User: The target is a peroxiredoxin from Pentapetalae, with this sequence: MPGLTIGDSVPNLEVETTHGVIKLHDYIDTWTILFSHPGDFTPVCTTELGKMAAHAPEFAKRGVKLLGLSCDDVSSHAEWVKDIEAYTPGCKVTYPIIADPQRELIKILNMVDPDEKDSSGHNVPSRALHIVGADKRIKLSFLYPASTGRNMDEVVRVLDSLERSSKNKIATPANWKPGEDVVISPSVSDKEAKKLFPQGFKTVDLPSNKGYLRFTNVDH

The starting minibinder is: KRKFRSAIDYARIYMREFKKWEREFRRKYGEDADADEDNPLLIKAVKEFNKEFEEKFGSFYYGKNYQ

Predicted structure:
């Protein structure tokens, strides 16, 4: 079975976590970040889950829940959380961490690192991250190798991009930050754009004389 | 009612049934009816799908000693 990707629904599995047994769809009752890490008690993973805990206020402001995953068991997760919190003073790991002891969830969720094995030769998770909507479908994914720690400021930035594009017929341009202009979807004619964006929009003059690059602002 | 042999087996069946439901939802309410993931109608319909799925196929606990 191919791993899940953008547009796919997350199956409603009943799984063990540091917060007890959950059904995934009961937990995912709003936007949820489902993210994997290669292993407990390892350096990059410790820094990442610490930064995730430190960013909890930013996720809470947006109504976004957090859900971790690795192939370590629940008792390992619980002990490791002590290290994460010591490394990240003033922050608590308040989010649950799923145990995937048979490595089936990482296969389902497209989280298998093809290049990494544990000491017993078993697959380990990649540094994957799925942003899942309240409709249980994957909206955006990061697929990072073990050597590259994830940037939680970037996770917040792309959450803001998804929020704007879900509410407006726009896309955020390269290097976009909240408050900056967005581009109008090519599927929207100039006539329709005048109705949808009464604040106005600017069409960029291009050498082709094609008017597809149109900027507006949905934050002001 | 089939007993699921693994989480992968559960996921295959779940995805198949969810895609059938998704097509029917869009047919009934429009091709863009599920574009707003925060739509209360959509969220309620997904909960109802999950209830019907469990009634028809059962549930599956994936844990430390599920095998």
């Amino acid at each position: 079975m191919p791993g899940l990707t953008i547009g796919d629904s997350v199956p409603n599995l009943e799984v063990e976590t540091t917060h007890g047994v959950i059904k995934l769809h009961d937990y995912i009752d709003t936007w949820t970040i489902l993210f994997s890490h290669p292993g407990d008690f390892t350096p990059v993973c410790t820094t990442e889950l610490g930064k995730m805990a430190a960013h909890a206020p930013e996720f809470a402001k947006r109504g976004v829940k957090l859900l971790g995953l690795s192939c370590d068991d629940v008792s390992s997760h619980a002990e490791w959380v002590k290290d994460i919190e010591a490394y990240t003073p003033g922050c608590k790991v308040t989010y649950p961490i799923i145990a995937d002891p048979q490595r089936e969830l990482i296969k389902i969720l497209n989280m298998v690192d093809p290049d990494e094995k544990d000491s017993s030769g078993h697959n380990v998770p990649s540094r994957a991250l799925h942003i899942v909507g309240a409709d249980k479908r994957i909206k955006l994914s990061f697929l990072y190798p073990a050597s590259t720690g994830r940037n939680m400021d970037e996770v917040v930035r792309v959450l803001d991009s998804l929020e704007r594009s879900s509410k407006n017929k726009i896309a955020t341009p390269a290097n976009w930050k909240p408050g900056e202009d967005v581009v109008i979807s090519p599927s929207v004619s100039d006539k329709e754009a005048k109705k949808l964006f009464p604040q106005g929009f600017k069409t960029v003059d291009l050498p082709s004389n094609k008017g597809y690059l149109r900027f507006t602002n949905v934050d002001h | 009612k089939r007993k699921f042999r693994s989480a992968i087996d559960y996921a295959r069946i779940y995805m198949r049934e969810f895609k059938k439901w998704e097509r029917e939802f869009r047919r009934k309410y429009g091709e863009d009816a599920d574009a707003d993931e925060d739509n209360p109608l959509l969220i309620k319909a997904v909960k109802e799908f999950n209830k019907e799925f469990e009634e028809k196929f059962g549930s599956f606990y994936y844990g430390k000693n599920y095998q």

Expert: All structures here are computed, and every effect on binding is an estimate from them that no experiment has tested.

User: Does the mutation A7Y disrupt the starting binder's association with the target?

Expert: Yes, association is predicted to suffer. Binder Ala7, in helix 1, rests against target Glu104 and hydrogen bonds to it through its backbone. Tyrosine keeps both interactions and reaches target Leu105 and the Glu14 backbone. However, binder Tyr62 loses its backbone pairing with that same Glu14, and binder Tyr61 leaves target Glu16, suggesting that the ring displaces the neighboring loop. The starting design remains the baseline.

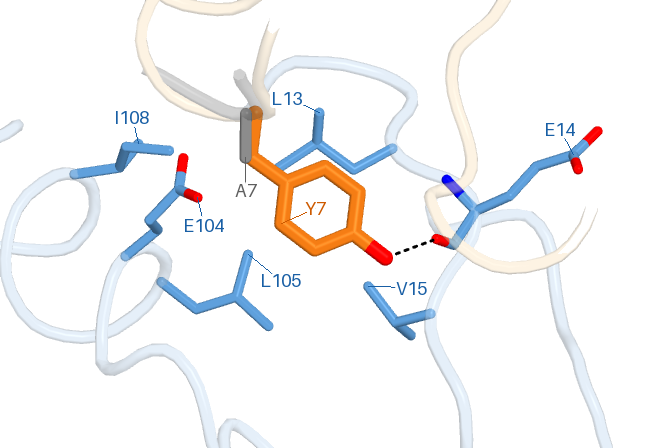
A7Y near target Glu14, Glu104 and Leu105, with the old side chain gray, the new one orange and target residues blue. Here and below, any dashes link polar atoms that lie close in one sampled model; the text counts only contacts that most of the models share.

User: Imagine a binder that differs from the baseline only by Y10H. How would its affinity compare?

Expert: Its predicted affinity is much lower. In helix 1, binder Tyr10 lies across target Pro11, Asn12 and Leu13 and hydrogen bonds to the Asn12 backbone. The histidine variant cannot be placed reliably, so it is only an inference that a smaller, more polar ring covers this stretch poorly.

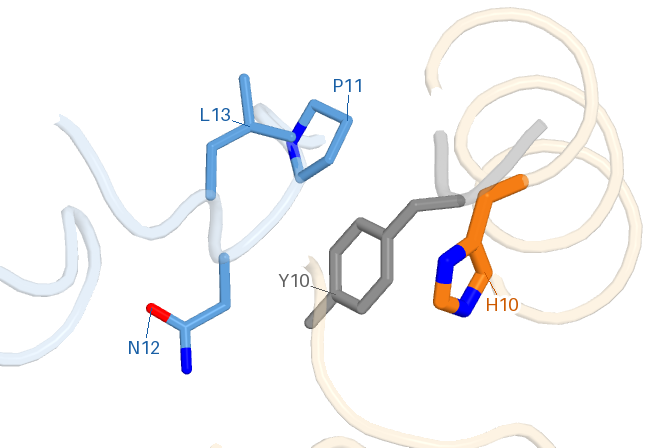
Y10H beside target Pro11, Asn12 and Leu13.

User: Is binding preserved, improved, or reduced following Y62V?

Expert: It is predicted to be preserved. The binder's loop residue Tyr62 sits against target Asp100, Gln102, Glu104 and Leu105 in a web of hydrogen bonds. Valine gives up the side-chain bonds but touches target Leu13 and Leu105 and keeps the backbone pairing with target Glu14. Hydrophobic contact may make up the difference. With no clear gain, the baseline keeps tyrosine.

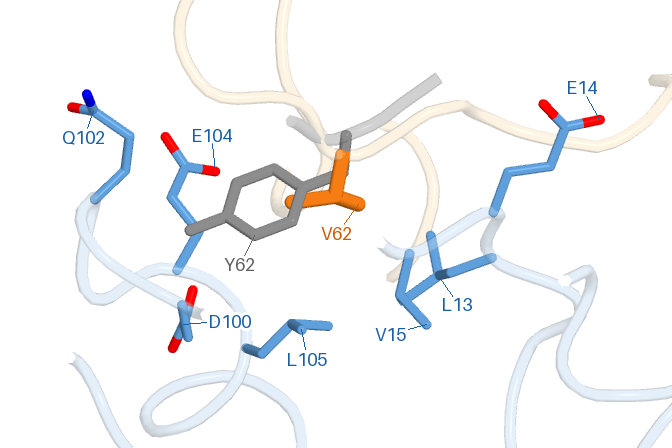
Y62V among target Leu13, Glu14, Asp100 and Leu105.

User: How does F60S stack up against the baseline on binding?

Expert: Far behind it, by prediction. Binder Phe60, in the same loop, pairs its backbone with that of target Glu14, while the serine variant has no trustworthy bound arrangement. Serine could form that bond too, so the contacts leave the loss unexplained. Perhaps the ring holds the loop in shape.

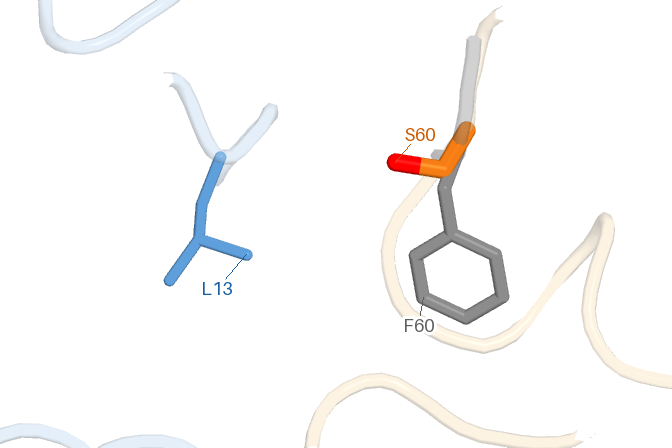
F60S near target Leu13.

User: How would E37P change the binder's engagement with the target?

Expert: It is expected to strengthen engagement. Binder Glu37, in the loop between the helices, touches target Trp31, Asp135 and Lys139. Proline keeps these neighbors and adds target Gly133, while binder Asp32 gains a salt bridge to target Lys169. Proline may help by stiffening the loop and removing a negative charge beside Asp135. E37P joins the baseline.

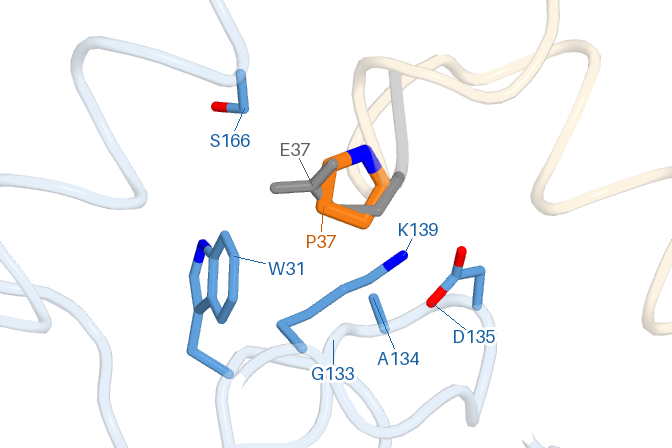
E37P among target Trp31, Gly133, Asp135 and Lys139.

User: Does Y14I disrupt association?

Expert: Yes, severely in the prediction. Binder Tyr14, on helix 1, spans target Pro11 and His25, whereas isoleucine reaches only Pro11. Binder Phe60 also loses touch with target Leu13. A short, branched side chain seems unable to replace the broad face of a ring here.

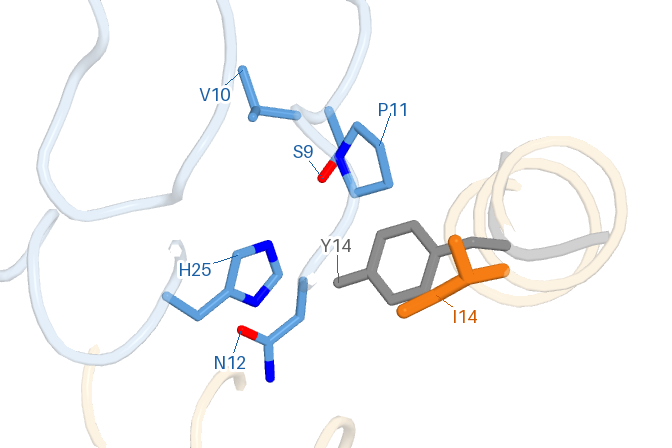
Y14I beside target Pro11 and His25.

User: Suppose the only change from the baseline is Y62K. How would affinity compare?

Expert: Computed affinity is far lower. Lysine forms a salt bridge with target Glu104 but loses tyrosine's packing, including that on target Leu105, and its backbone pairing with target Glu14. The backbones of binder Ala7 and Ile8 also release Glu104. Valine kept the Leu105 and Glu14 contacts and was tolerated, so these probably matter more than a new charge pair.

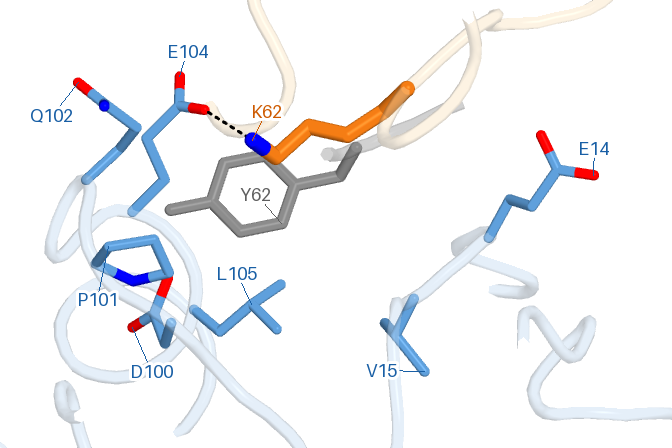
Y62K near target Glu14, Glu104 and Leu105.

User: Is binding preserved, improved, or reduced after Y14W?

Expert: Predicted binding is improved. Tryptophan retains tyrosine's contacts with target Pro11 and His25 and extends to target Ser9 and Val10. Binder Met15 also meets Pro11, although the bridge from binder Asp32 to target Lys169 disappears. Together with the isoleucine result, this suggests that the patch rewards a wide aromatic surface. Y14W is carried forward alongside E37P.

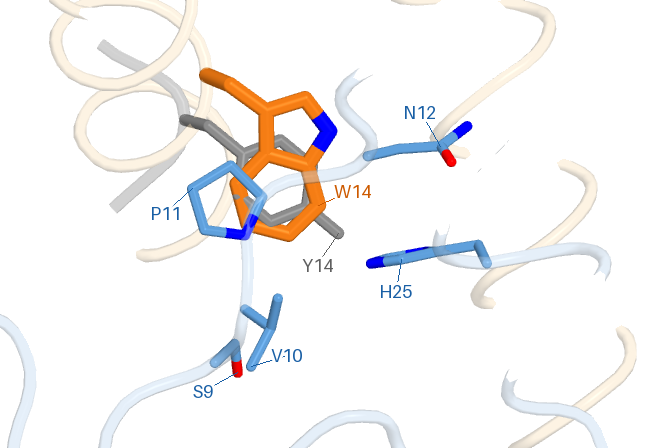
Y14W against target Ser9, Val10, Pro11 and His25.

User: How does A7R+V46E stack up against the baseline?

Expert: It is predicted to fall far behind. Arginine adds a salt bridge to alanine's contacts with target Glu104 and reaches target Leu105 and the Glu14 backbone, but binder Ile8 loses its backbone bond to Glu104. In helix 2, binder Val46 leans on target Lys136, whereas glutamate only grazes that region. Crowding at position 7 would echo A7Y, but this step cannot separate the two mutations.

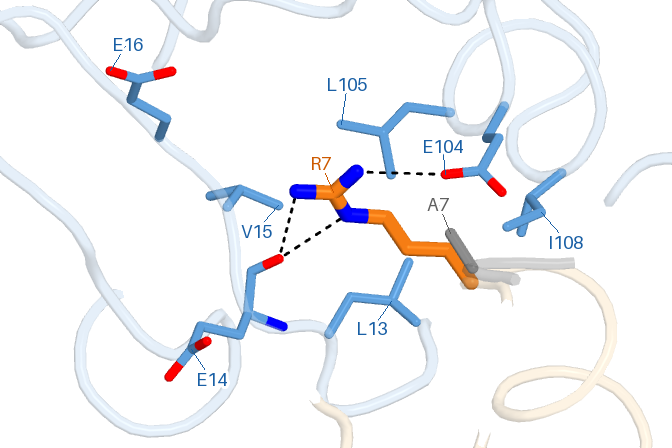
A7R near target Glu14, Glu104 and Leu105.

User: How would F18Y+V46L change engagement?

Expert: Modeled engagement is essentially unchanged. In helix 1, tyrosine keeps binder Phe18's contact with target Ser9 and adds a hydrogen bond to target Arg137. Leucine keeps valine's contact with target Lys136 and reaches target His25, while binder Met15 loses target Leu4. The added contacts bring no clear benefit, and the pair is not adopted.

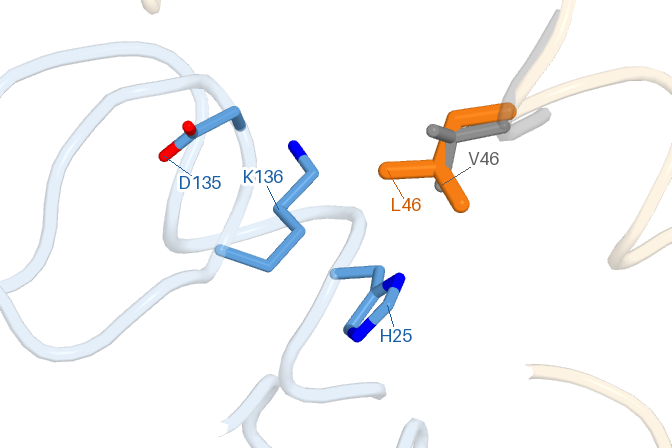
V46L beside target His25, Asp135 and Lys136.

User: Does F18Y alone disrupt association?

Expert: No, association is predicted to be about the same. Tyrosine touches target Ser9, as phenylalanine does, and also rests against target Arg137, while contacts elsewhere come and go. The extra hydroxyl appears to matter little, and the baseline keeps Phe18.

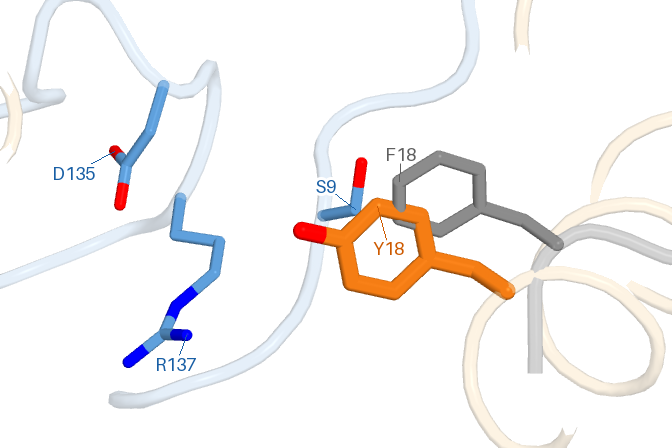
F18Y near target Ser9, Asp135 and Arg137.

User: Picture the baseline with just Y10N. How would its affinity compare?

Expert: Expected affinity is much lower. Binder Tyr10 touches target Leu13 and bonds to the backbone of target Asn12, but asparagine makes no lasting contact with the target. As with histidine, a smaller polar group seems to lack the reach and packing surface this position needs.

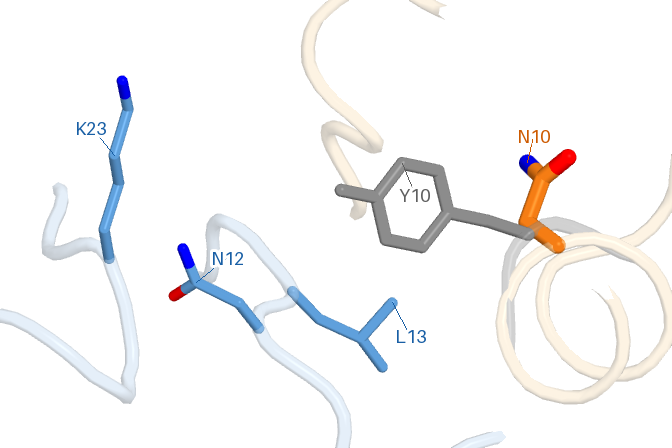
Y10N beside target Asn12, Leu13 and Lys23.

User: Is binding preserved, improved, or reduced following A11I?

Expert: It is sharply reduced in the prediction. Binder Ala11, in helix 1, nestles against target Pro11 and Ile108. No dependable complex emerges with isoleucine, so its contacts are unknown. The helix plausibly lies too close to the target here to admit more bulk.

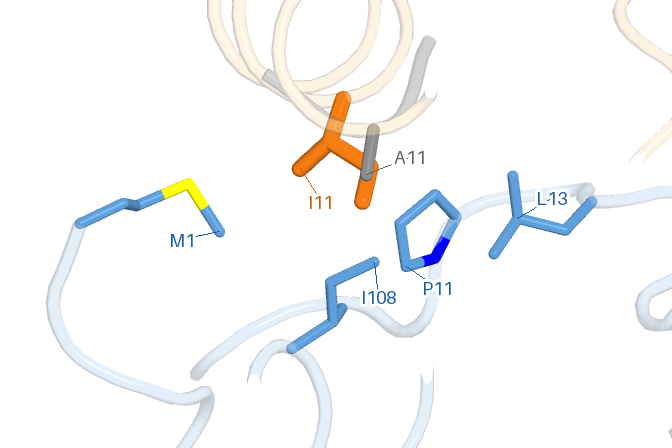
A11I among target Met1, Pro11, Leu13 and Ile108.

User: Where does S6A stand against the baseline on binding?

Expert: Behind it, as modeled. Binder Ser6, in the loop just before helix 1, only brushes target Glu104, and so does alanine, so direct contacts explain little. Nearby, binder Ile8 loses its packing against Glu104. Serine often caps the start of a helix, and losing that role could unsettle this end.

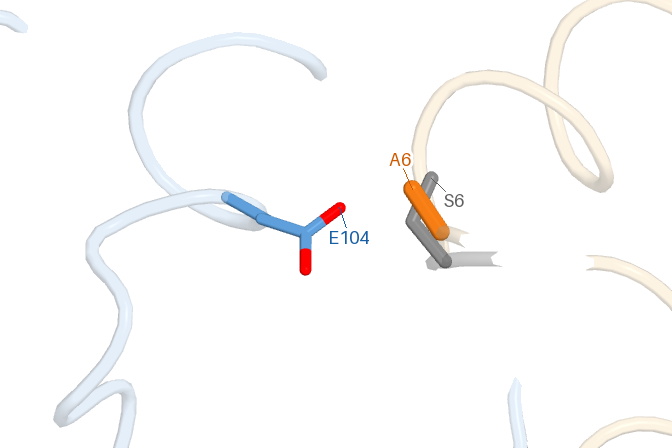
S6A beside target Glu104.

User: What would V46L+Y61I do to engagement?

Expert: It is predicted to strengthen engagement. Leucine touches target Lys136 as valine does, and in the binder's loop, isoleucine takes over Tyr61's contacts with target Glu14 and Val21. Next door, binder Tyr62 gains contact with target Pro101 and a hydrogen bond to target Gln102, so the loop may sit better. Neither mutation appears alone, so the credit belongs to the pair, and both enter the baseline.

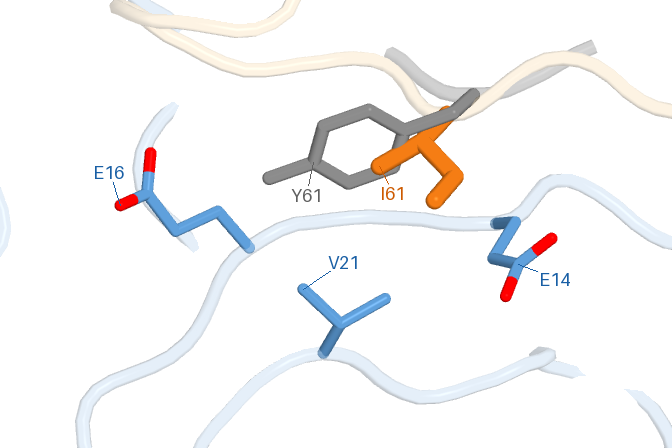
Y61I near target Glu14, Glu16 and Val21.

User: Does A11F+I61N disrupt association?

Expert: Yes, the predicted disruption is large. Phenylalanine keeps alanine's contacts with target Pro11 and Ile108 and adds target Leu4, but binder Met15 comes off Pro11. Asparagine stays against target Glu14 while losing isoleucine's contact with target Val21. Bulk at position 11, lost hydrophobic packing at 61, or both could be responsible.

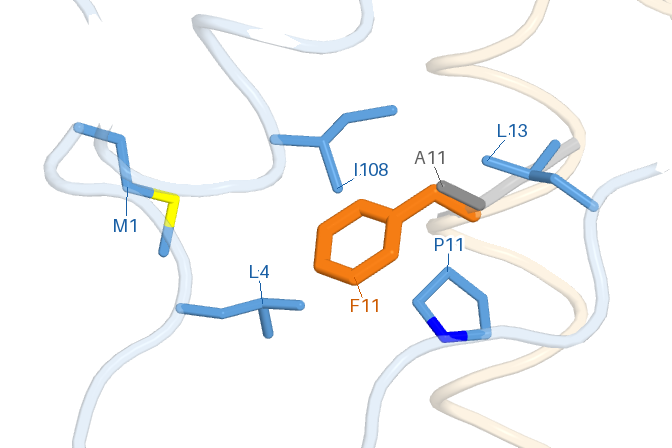
A11F among target Leu4, Pro11 and Ile108.

User: Imagine changing the baseline only by Y62W. How would affinity compare?

Expert: Predicted affinity is far lower. Binder Tyr62 fits against target Asp100, Pro101, Gln102, Glu104 and Leu105 and pairs with the backbones of target Glu14 and Glu16. Tryptophan is left touching Glu16, with a hydrogen bond from its backbone to Glu14. It is probably too large for a site that accepts tyrosine or valine.

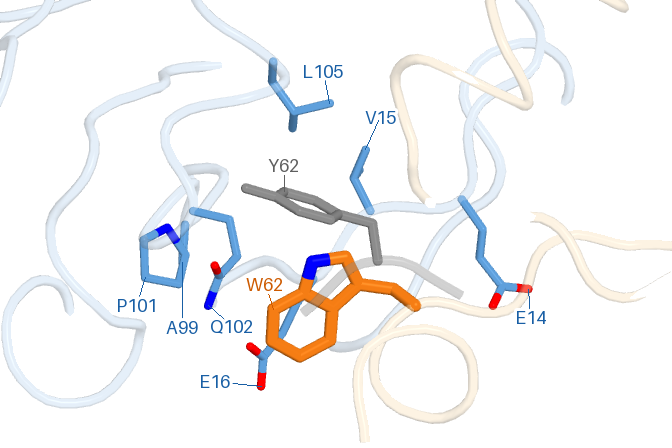
Y62W near target Glu14, Glu16, Pro101 and Leu105.

User: On the current baseline, is binding preserved, improved, or reduced by A11I?

Expert: Modeled binding is again greatly reduced. This time isoleucine is placed against target Pro11 and Ile108, just like alanine, and binder Ala7, Phe60 and Tyr62 gain contact with target Leu13. These contacts do not explain the loss, though the repeated result fits a space suited to a very small side chain.

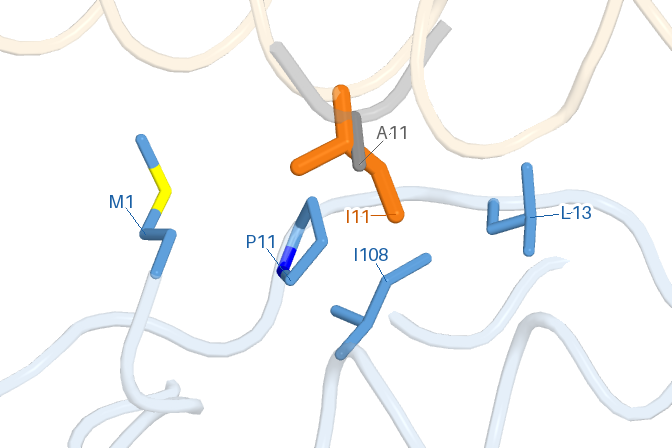
A11I beside target Pro11, Leu13 and Ile108.

User: Which design is best overall, and what does this target want from a binder?

Expert: The best carries Y14W+E37P+V46L+Y61I and is predicted to bind far better than the start, with a confidently modeled interface. Its sequence is: KRKFRSAIDYARIWMREFKKWEREFRRKYGEDADADPDNPLLIKALKEFNKEFEEKFGSFIYGKNYQ

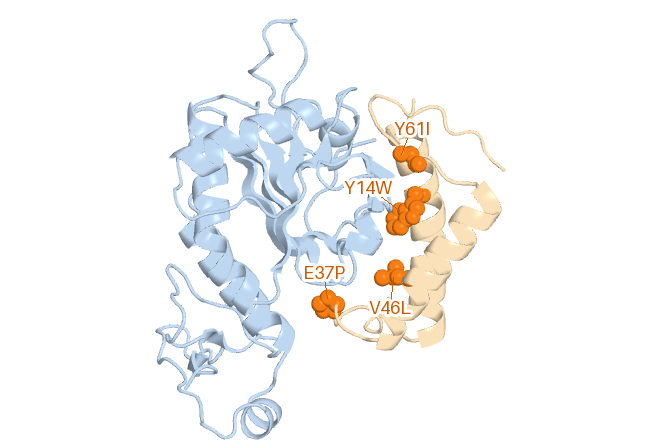
The whole final complex, with the target pale blue, the binder pale orange and side chains that differ from the start as orange spheres.

The predictions favor a first helix that combines large aromatics with small residues. Binder Tyr10 lies on target Leu13, and binder Trp14 covers target Ser9, Pro11, Asn12 and His25. Alanine suits binder position 7, beside target Glu104, and position 11, against target Pro11 and Ile108. Serine is preferred to alanine at position 6, and position 18 accepts phenylalanine or tyrosine.

In the binder's C-terminal loop, they favor keeping Phe60, a hydrophobic residue at 61 against target Val21, and tyrosine at 62, where it touches target Leu105 and pairs with the backbone of target Glu14. Valine also serves at 62 in the starting design. Elsewhere they favor binder Pro37 beside target Asp135, and binder Leu46 against target Lys136 when combined with isoleucine at 61.

They disfavor added bulk at binder positions 7 and 11, smaller replacements for the aromatics at 10, 14 and 60, and lysine or tryptophan at 62. A new salt bridge or extra contact is not expected to help when it costs the backbone hydrogen bonds to target Glu14 or Glu104.